Antibody variants against a Fido domain-containing protein

The target is a Fido domain-containing protein from Lentilactobacillus: MNYLTKDDLIEINRLVIAAAQEGTVGVADPHGLETIVQQPSQQFFGREAYPNIWLKAAFLLQKITKKPVFFDGNKRTAFMATAFFLDLNNYSLKVSAQDGQDLVMETTLSADTEEQMVKIALFIKENSTLITR

The starting antibody Fv, numbered sequentially along its heavy (H:) and light (L:) chains, is: VH: QVQLVQSGAEVKKPGASVKVSCKAFGYLSTRDILHWVRQAPGQGLEWVGWIVEEEGWIRYAQKFQGRVTMTRDTSISTAYMELSRLRSDDTAVYYCARVRVDGNFGMDSWGQGTMVTVSS VL: DIQMTQSPSSVSASVGDRVTIACQASQYVDDALNWYQQRPGKAPQLLIYKATSLQSGVPSRFSGSGSGTDFTLTINSLQPEDFATYYCQQSQKLPLTFGGGTKLEIK

The two are predicted to dock like this:
């Protein structure tokens, strides 16, 4: 399992702000960012807290969206980070622009719960394909 | 509409294991969350854990970590909870319950419960 | 862990009465709060989900209110079948936790 680093997330934020040509690049909550980077690989008593790629991807989407760690561009950063994480692990997220927007909007409007994370994870799984090499 | 039917009552000695089954009749999506909840005699409800699919989608309450194993065989619409190294305070009715991820996020269908009695 | 405190622990009431049951979370749970009814010897049944939404098939005399940490279940015009134990349950954070229950008894 290949994980995004803190620097990866910061760079993704910079890219989404540059593409929008609006907003402030930067980290508003450094402690929150560090937590988001470390949690996908976290273990308790030898068991992973997020034991599959889909839950790990959903964690990134949900937590970056719901707990904004950047000054601006948190929703777009969350979506791009999720897609890059999947790509690092040989999956391509296959969603239309509208479905991607709907996923981010549902995540924004829904409660920040573990059950909602399962729903997000199942959607990501159903819309991802293995990249052949 | 789903009906959850659980296996029958069990009497066990301390140190033994018990495996409770929960079979779904009617519609049960592989996407649904199956919870296990227990209730000691005369007491309230306590969450044990959940399972979504056959593997990799399991969460346990910390106090049961290392003693509980939840599995799901979707080919026969059946979930299982196994609790090992039983002790007298594990005596309870054990319920399975379903949460729909595309629904209300409440436990909207419950099995009838399985009484597990642990006595020397 | 998020502790759920229900009050009262029991209440006696008559058919036709209005009853209010309170549930307080030790931490913020937004609207991730469900209510269950358990009749003696039976499994719990979902009444209210997402703090205020009535489960399908549940009579309109049941209503839920609140958000954050303070929640209320209200039963208007009690019927004989409503004498049961009621539990709140938060689903904001694992482990999922239930209130201690409120036993509603006939007066």
């Amino acid at each position: 399992m290949n994980y995004l680093t803190k620097d990866d997330l910061i760079e993704i934020n910079r890219l989404v702000i540059a593409a929008a040509q609006e907003g402030t690049v930067g980290v508003a909550d450094p402690h929150g960012l560090e937590t988001i980077v470390q949690q996908p690989s976290q273990q308790f008593f030898g068991r992973e807290a997020y034991p599959n790629i889909w839950l790990k991807a959903a964690f990134l989407l949900q937590k970056i969206t719901k707990k904004p760690v950047f000054f601006d561009g948190n929703k777009r950063t969350a979506f791009m980070a999720t897609a890059f994480f999947l790509d690092l692990n040989n999956y391509s997220l296959k969603v239309s622009a509208q479905d991607g927007q709907d996923l981010v909007m549902e995540t924004t409007l829904s409660a920040d719960t573990e059950e909602q994370m399962v729903k997000i994870a199942l959607f990501i799984k159903e819309n991802s394909t293995l990249i052949t090499r | 509409q789903v009906q959850l039917v659980q296996s029958g009552a069990e009497v066990k000695k301390p140190g033994a294991s018990v495996k409770v089954s929960c079979k779904a009749f009617g519609y049960l999506s592989t996407r649904d969350i199956l919870h296990w909840v227990r209730q000691a005699p005369g007491q309230g409800l306590e969450w044990v854990g959940w399972i979504v699919e056959e593997e990799g989608w399991i969460r346990y309450a910390q106090k049961f970590q290392g003693r509980v194993t939840m599995t799901r065989d979707t080919s026969i619409s059946t979930a299982y909870m196994e609790l090992s190294r039983l002790r007298s305070d594990d005596t309870a009715v054990y319920y399975c319950a379903r949460v729909r991820v595309d629904g209300n996020f409440g436990m909207d269908s419950w099995g009838q419960g399985t009484m597990v009695t642990v006595s020397s | 862990d998020i502790q759920m405190t229900q009050s009262p622990s029991s209440v006696s009431a008559s058919v036709g009465d209005r009853v209010t049951i309170a549930c307080q979370a030790s931490q913020y749970v937004d609207d991730a709060l469900n209510w269950y009814q358990q009749r003696p010897g039976k499994a719990p049944q979902l009444l209210i989900y997402k703090a205020t939404s009535l489960q399908s098939g549940v009579p309109s005399r049941f209503s839920g209110s609140g958000s954050g940490t303070d929640f209320t279940l209200t039963i208007n015009s009690l019927q004989p079948e409503d004498f049961a134990t009621y539990y709140c349950q938060q689903s904001q954070k694992l482990p999922l936790t239930f209130g201690g229950g409120t036993k509603l008894e006939i007066k």

Every structure and every verdict on binding here comes from computation, with no experimental measurement behind it.

1. What does L:p.Leu94His do to a CDR-L3 position where leucine rests against the target's Glu114? The swap is predicted to be tolerated, with no real change, and the starting design remains the incumbent, the best so far. Histidine keeps the Glu114 contact. H:Trp50 loses the target's Glu114 and Glu115, while H:Tyr60 and L:Asp30 reach its Arg47 and Ala111, so gains and losses may cancel.

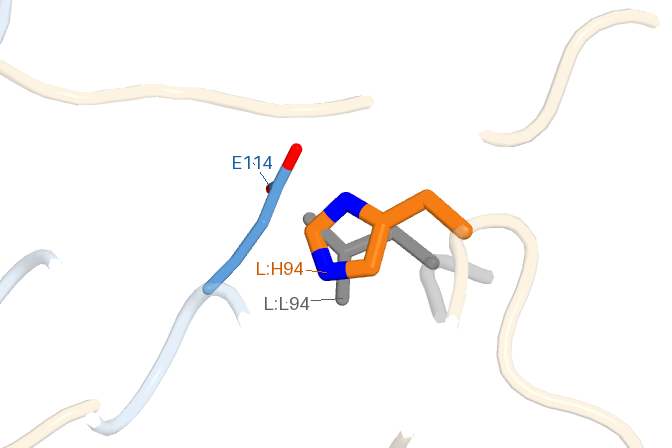
L:p.Leu94His beside Glu114, with the old side chain in gray, the new one in orange and the target residue in blue. In every panel, a dashed line is a polar contact in that particular model; only those that persist from model to model count as bonds in the text.

2. H:Trp57 in CDR-H2 covers the target's Asn52, Trp54, Leu55, Val118, Ala121 and Leu122, and L:Ser91 in CDR-L3 hydrogen-bonds to its Glu115. How does H:p.Trp57Tyr/L:p.Ser91Arg fare? Predicted affinity rises sharply, and this mutant becomes the incumbent. Tyrosine lies against the target's Pro51, Leu55 and Val118 and hydrogen-bonds to Glu114. Arginine forms a salt bridge with the target's Glu115 and a hydrogen bond with Thr113. Both plausibly suit this acidic stretch, but the pair alone cannot show how the credit divides.

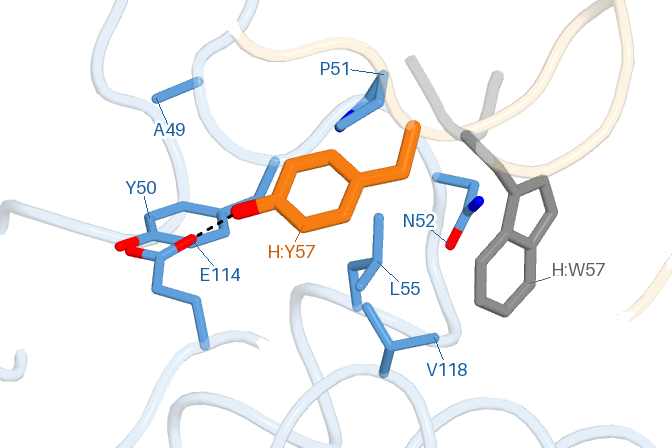
H:p.Trp57Tyr among target residues including Pro51, Leu55, Glu114 and Val118.

3. What follows from H:p.Ile58Gln/H:p.Val101Trp, given that the CDR-H2 isoleucine only grazes the target's Arg47 and the CDR-H3 valine sits against its Val118, Lys119 and Leu122? The mutant is a far poorer predicted binder and is dropped. It cannot be placed reliably on the target, so its contacts are unknown. Tryptophan may be too bulky to sit against the helix, though the glutamine could also contribute.

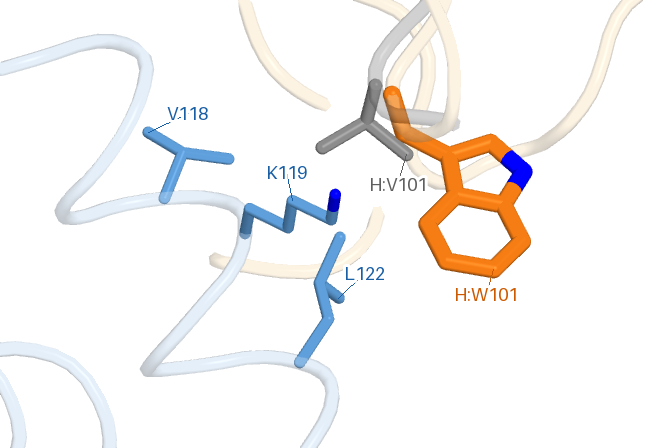
H:p.Val101Trp, laid onto the earlier design's pose, with target Val118, Lys119 and Leu122.

4. And what of H:p.Val101Ser alone, which puts a small polar residue where valine meets those same three helix residues? Predicted binding is much weaker than the incumbent's, and again no dependable complex emerges. Serine probably offers too little nonpolar surface. With the tryptophan mutant, this suggests a site suited to a compact hydrophobic side chain.

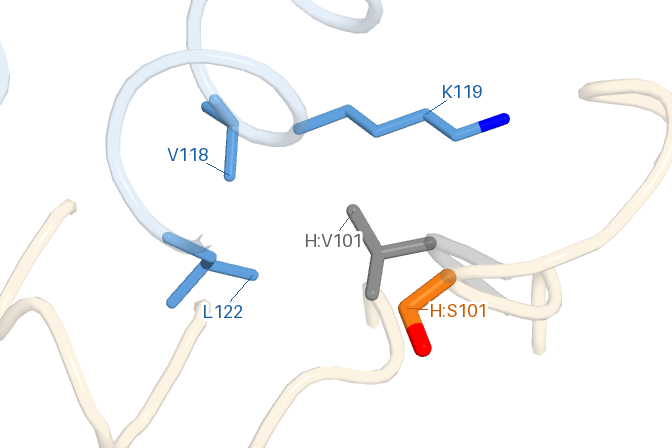
H:p.Val101Ser facing target Val118, Lys119 and Leu122.

5. H:Tyr57 touches the target's Pro51, Leu55 and Val118 and hydrogen-bonds to Glu114, which L:Leu94 also contacts. Where does H:p.Tyr57Leu/L:p.Leu94Tyr rank? It is far inferior by the score, and the incumbent stays. The binding arrangement is too uncertain to read. Leucine has no hydroxyl to offer Glu114, and a tyrosine in CDR-L3 might crowd that glutamate, but neither swap can be blamed individually.

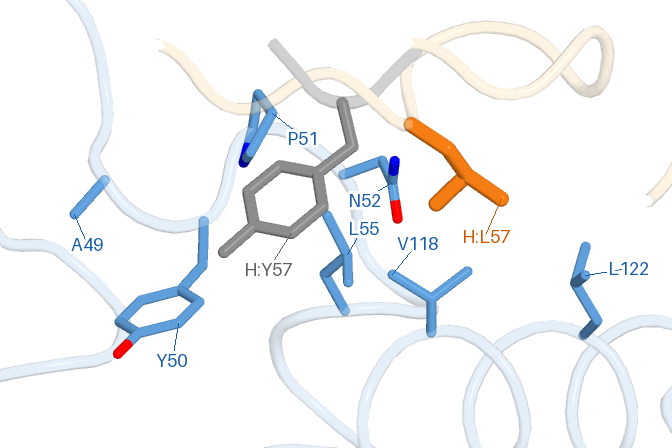
H:p.Tyr57Leu near target residues including Pro51, Asn52, Leu55 and Val118.

6. In CDR-L3, L:Gln92 hydrogen-bonds to the backbone of the target's Asp112. What comes of L:p.Gln92Leu? The swap is predicted to be advantageous and joins the incumbent. Leucine gives up the hydrogen bond and leans against Asp112 instead. A polar group must shed water to bond with a partner, so the original bond may have been worth less than simple packing against this loop.

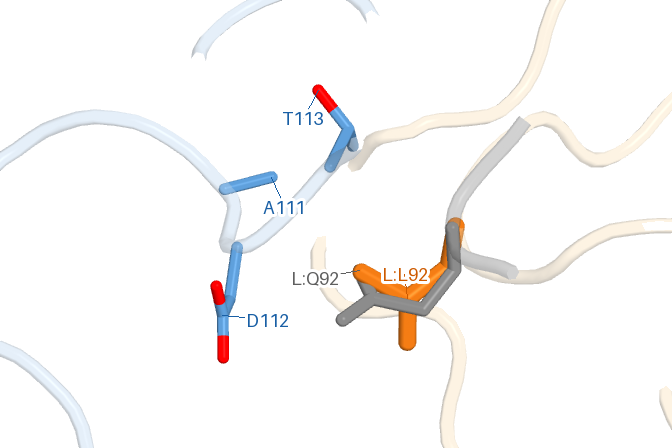
L:p.Gln92Leu alongside target Ala111, Asp112 and Thr113.

7. How does the interface respond to H:p.Tyr57Asp, which replaces the ring that meets the target's Pro51, Leu55, Val118 and Glu114? Predicted affinity falls steeply, and tyrosine is kept. No trustworthy placement is available to explain why. Aspartate is probably too short and polar for the hydrophobic residues, and its charge may be repelled by Glu114.

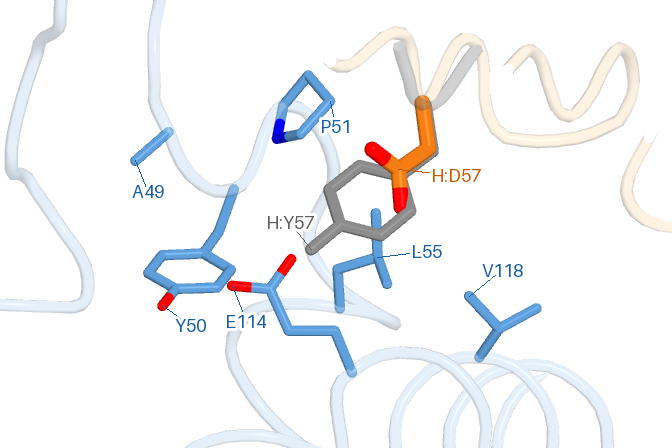
H:p.Tyr57Asp, laid onto the earlier design's pose, with target residues including Pro51, Leu55, Glu114 and Val118.

8. H:Phe105 in CDR-H3 lies across the target's Glu115, Gln116 and Lys119. What is the effect of adding a hydroxyl through H:p.Phe105Tyr? The result is a poorer predicted binder, which is set aside. Tyrosine stays against Glu115 and hydrogen-bonds to Gln116, but the Lys119 contact disappears, and H:Val52 loses the target's Val118. In this setting the new bond apparently fails to repay the lost packing.

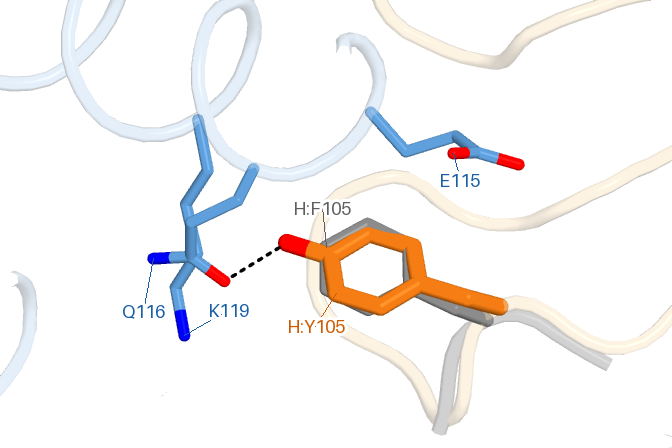
H:p.Phe105Tyr with target Glu115, Gln116 and Lys119.

9. What happens with H:p.Ile33Pro/H:p.Gly56Glu, where the CDR-H1 isoleucine contacts the target's Glu115 and the CDR-H2 glycine only brushes its Pro51? The pair is predicted to be damaging and is not kept. Proline makes no lasting contact, and glutamate still only brushes Pro51. H:Trp50 gains the target's Val118, but H:Arg59 loses its salt bridge to Glu114. The losses at the two target glutamates may explain the decline, although the swaps cannot be separated.

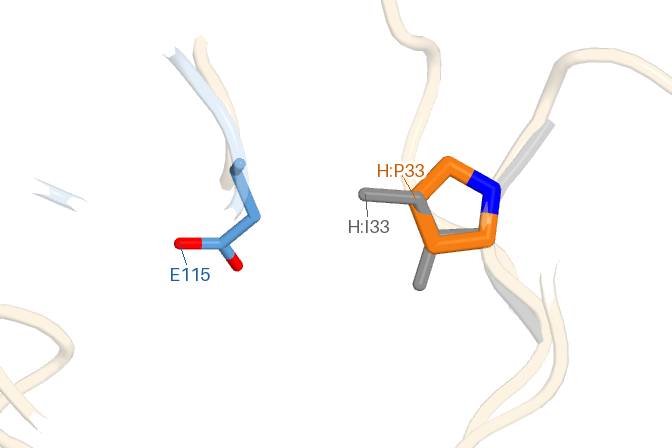
H:p.Ile33Pro next to target Glu115.

10. L:Arg91 holds a hydrogen bond to the target's Thr113 and a salt bridge to its Glu115. What does a return to the starting residue, L:p.Arg91Ser, bring? Predicted binding is weaker, so arginine stays. Serine scarcely reaches either partner, and H:Arg59 loses a hydrogen bond to the backbone of the target's Ala49. This mutant isolates one half of the earlier double swap and indicates that arginine contributes in its own right, probably through reach and positive charge.

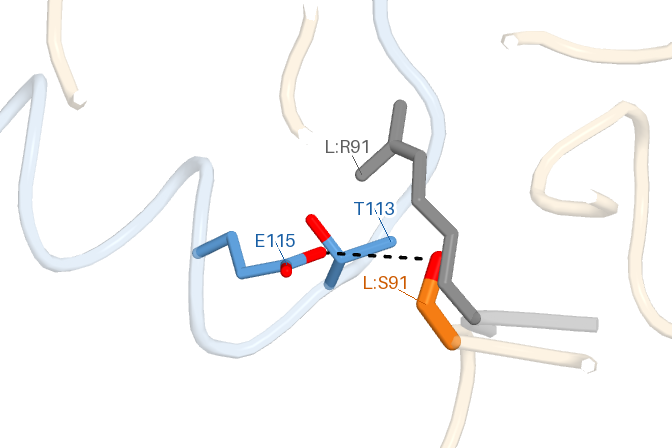
L:p.Arg91Ser opposite target Thr113 and Glu115.

11. In CDR-H1, H:Arg31 lies along the target's Leu122 and Glu126, forming a salt bridge with the latter. How does the charge reversal H:p.Arg31Asp turn out? It is predicted to be severely damaging and is discarded. Aspartate keeps Leu122 but loses Glu126, and both H:Glu54 and H:Val101 come away from Leu122. Repulsion from Glu126 is a likely cause, perhaps loosening the neighbouring contacts too.

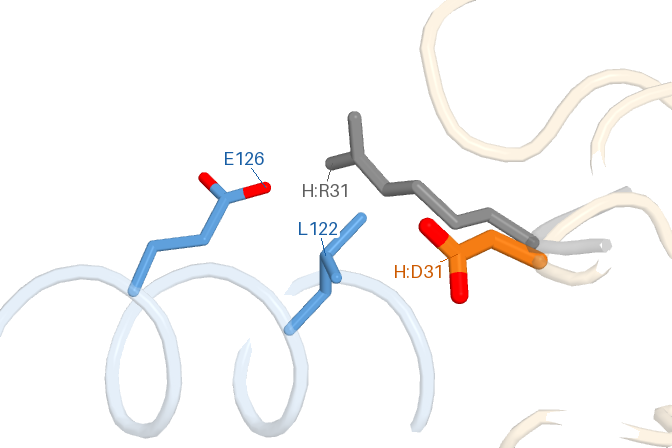
H:p.Arg31Asp beside target Leu122 and Glu126.

12. H:Glu55 in CDR-H2 touches the target's Leu122 and hydrogen-bonds to its Asn52 through both backbone and side chain. What should we expect of H:p.Glu55Leu? The mutant is superior by the score and becomes the incumbent. Leucine retains the backbone bond and settles against the target's Trp54, Leu55, Val118, Ala121 and Leu122. H:Ile33 also gains the target's Val118, and H:Glu54 adds a backbone hydrogen bond to Lys125. This nonpolar patch, which H:Trp57 covers in the starting design, likely suits leucine better than a charged carboxylate.

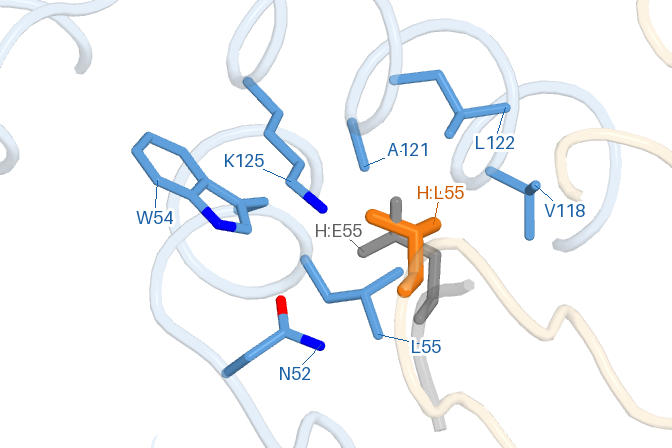
H:p.Glu55Leu among target residues including Asn52, Trp54, Leu55, Val118, Ala121 and Leu122.

13. With H:Leu55 on that patch and H:Trp50, also in CDR-H2, against the target's Glu114 and Glu115, how does H:p.Trp50His/H:p.Leu55Phe compare? Predicted affinity falls a long way, and the incumbent holds. Phenylalanine covers much the same surface as leucine, whereas histidine has no stable contact. H:Ile33 loses the target's Val118, and H:Glu54 loses Leu122 and its backbone bond to Lys125, against gains such as a hydrogen bond from H:His35 to Glu115. The missing tryptophan ring may be responsible, or the larger phenylalanine may shift the loop.

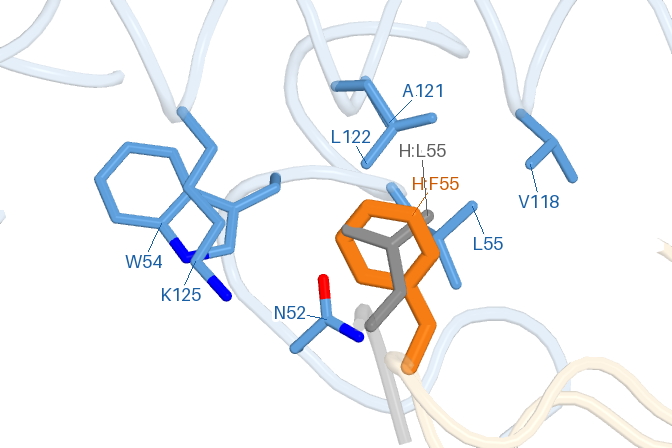
H:p.Leu55Phe among target residues including Asn52, Trp54, Leu55, Val118, Ala121 and Leu122.

14. H:Phe105 still spans the target's Glu115, Gln116 and Lys119. What does H:p.Phe105Tyr do now that H:Leu55 is present? This time it is predicted to be tolerated, about level with the incumbent, which keeps phenylalanine. Tyrosine again touches Glu115, bonds to Gln116 and loses Lys119, but H:Val52 does not lose the target's Val118. That difference may be why the same swap costs less in this background.

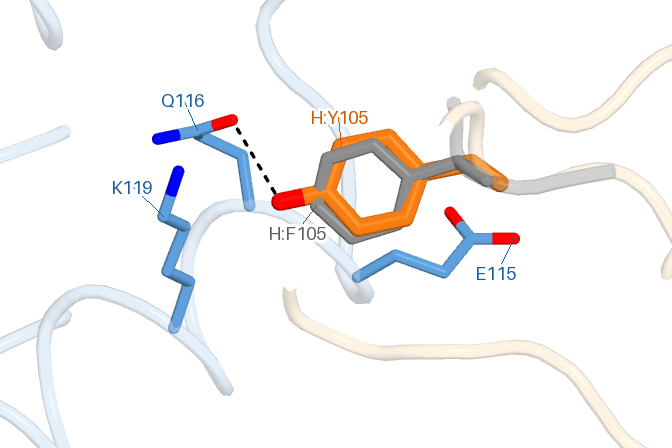
H:p.Phe105Tyr facing target Glu115, Gln116 and Lys119.

15. H:Val99 in CDR-H3 makes only glancing contact with the target's Glu115. Where does H:p.Val99Pro lead? It gives a poorer predicted binder, and valine remains. Proline has no persistent contact, and nearby H:Val101 loses the target's Val118. Proline restricts the backbone, so it may reshape the loop that positions H:Val101.

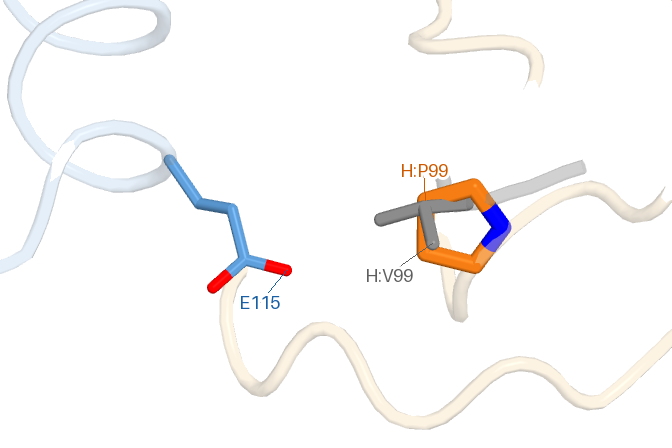
H:p.Val99Pro near target Glu115.

The best design overall carries H:p.Glu55Leu/H:p.Trp57Tyr/L:p.Ser91Arg/L:p.Gln92Leu. It is a far better predicted binder than the start, and its interface is modelled with confidence. Its sequence is: VH: QVQLVQSGAEVKKPGASVKVSCKAFGYLSTRDILHWVRQAPGQGLEWVGWIVEELGYIRYAQKFQGRVTMTRDTSISTAYMELSRLRSDDTAVYYCARVRVDGNFGMDSWGQGTMVTVSS VL: DIQMTQSPSSVSASVGDRVTIACQASQYVDDALNWYQQRPGKAPQLLIYKATSLQSGVPSRFSGSGSGTDFTLTINSLQPEDFATYYCQQRLKLPLTFGGGTKLEIK

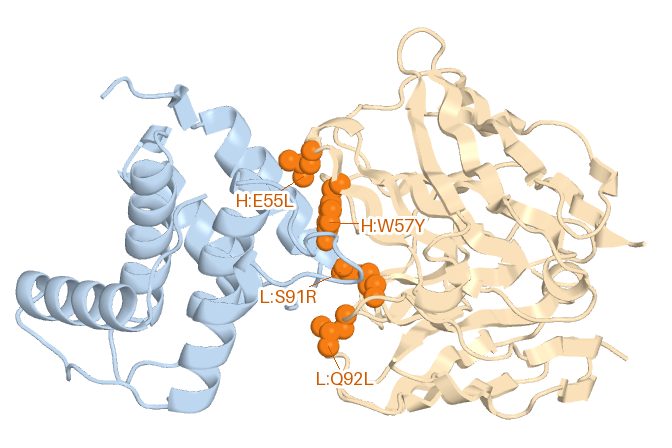
The whole final complex, with the target in pale blue, the binder in pale orange and the side chains that differ from the start as orange spheres.

What, then, does this target want from a binder? The predictions favor hydrophobic cover for its helical surface around Trp54, Leu55, Val118 and Leu122, supplied by H:Leu55 and the compact H:Val101. They favor positive charges or hydrogen-bond donors facing its glutamates: L:Arg91 for Glu115, H:Arg31 for Glu126, and H:Arg59 and H:Tyr57 for Glu114. The aromatic H:Trp50 and H:Phe105 and the aliphatic H:Ile33 surround the target's Glu115, while L:Leu92 suits the loop at Asp112. Histidine can stand in for L:Leu94, whereas tyrosine for H:Phe105 is neutral at best.

The predictions disfavor aspartate in place of H:Arg31 or H:Tyr57, serine in place of H:Val101 or L:Arg91, and proline in place of H:Val99. Extra bulk at H:Val101, a smaller ring at H:Trp50 and proline at H:Ile33 also look risky, although that evidence comes only from paired swaps.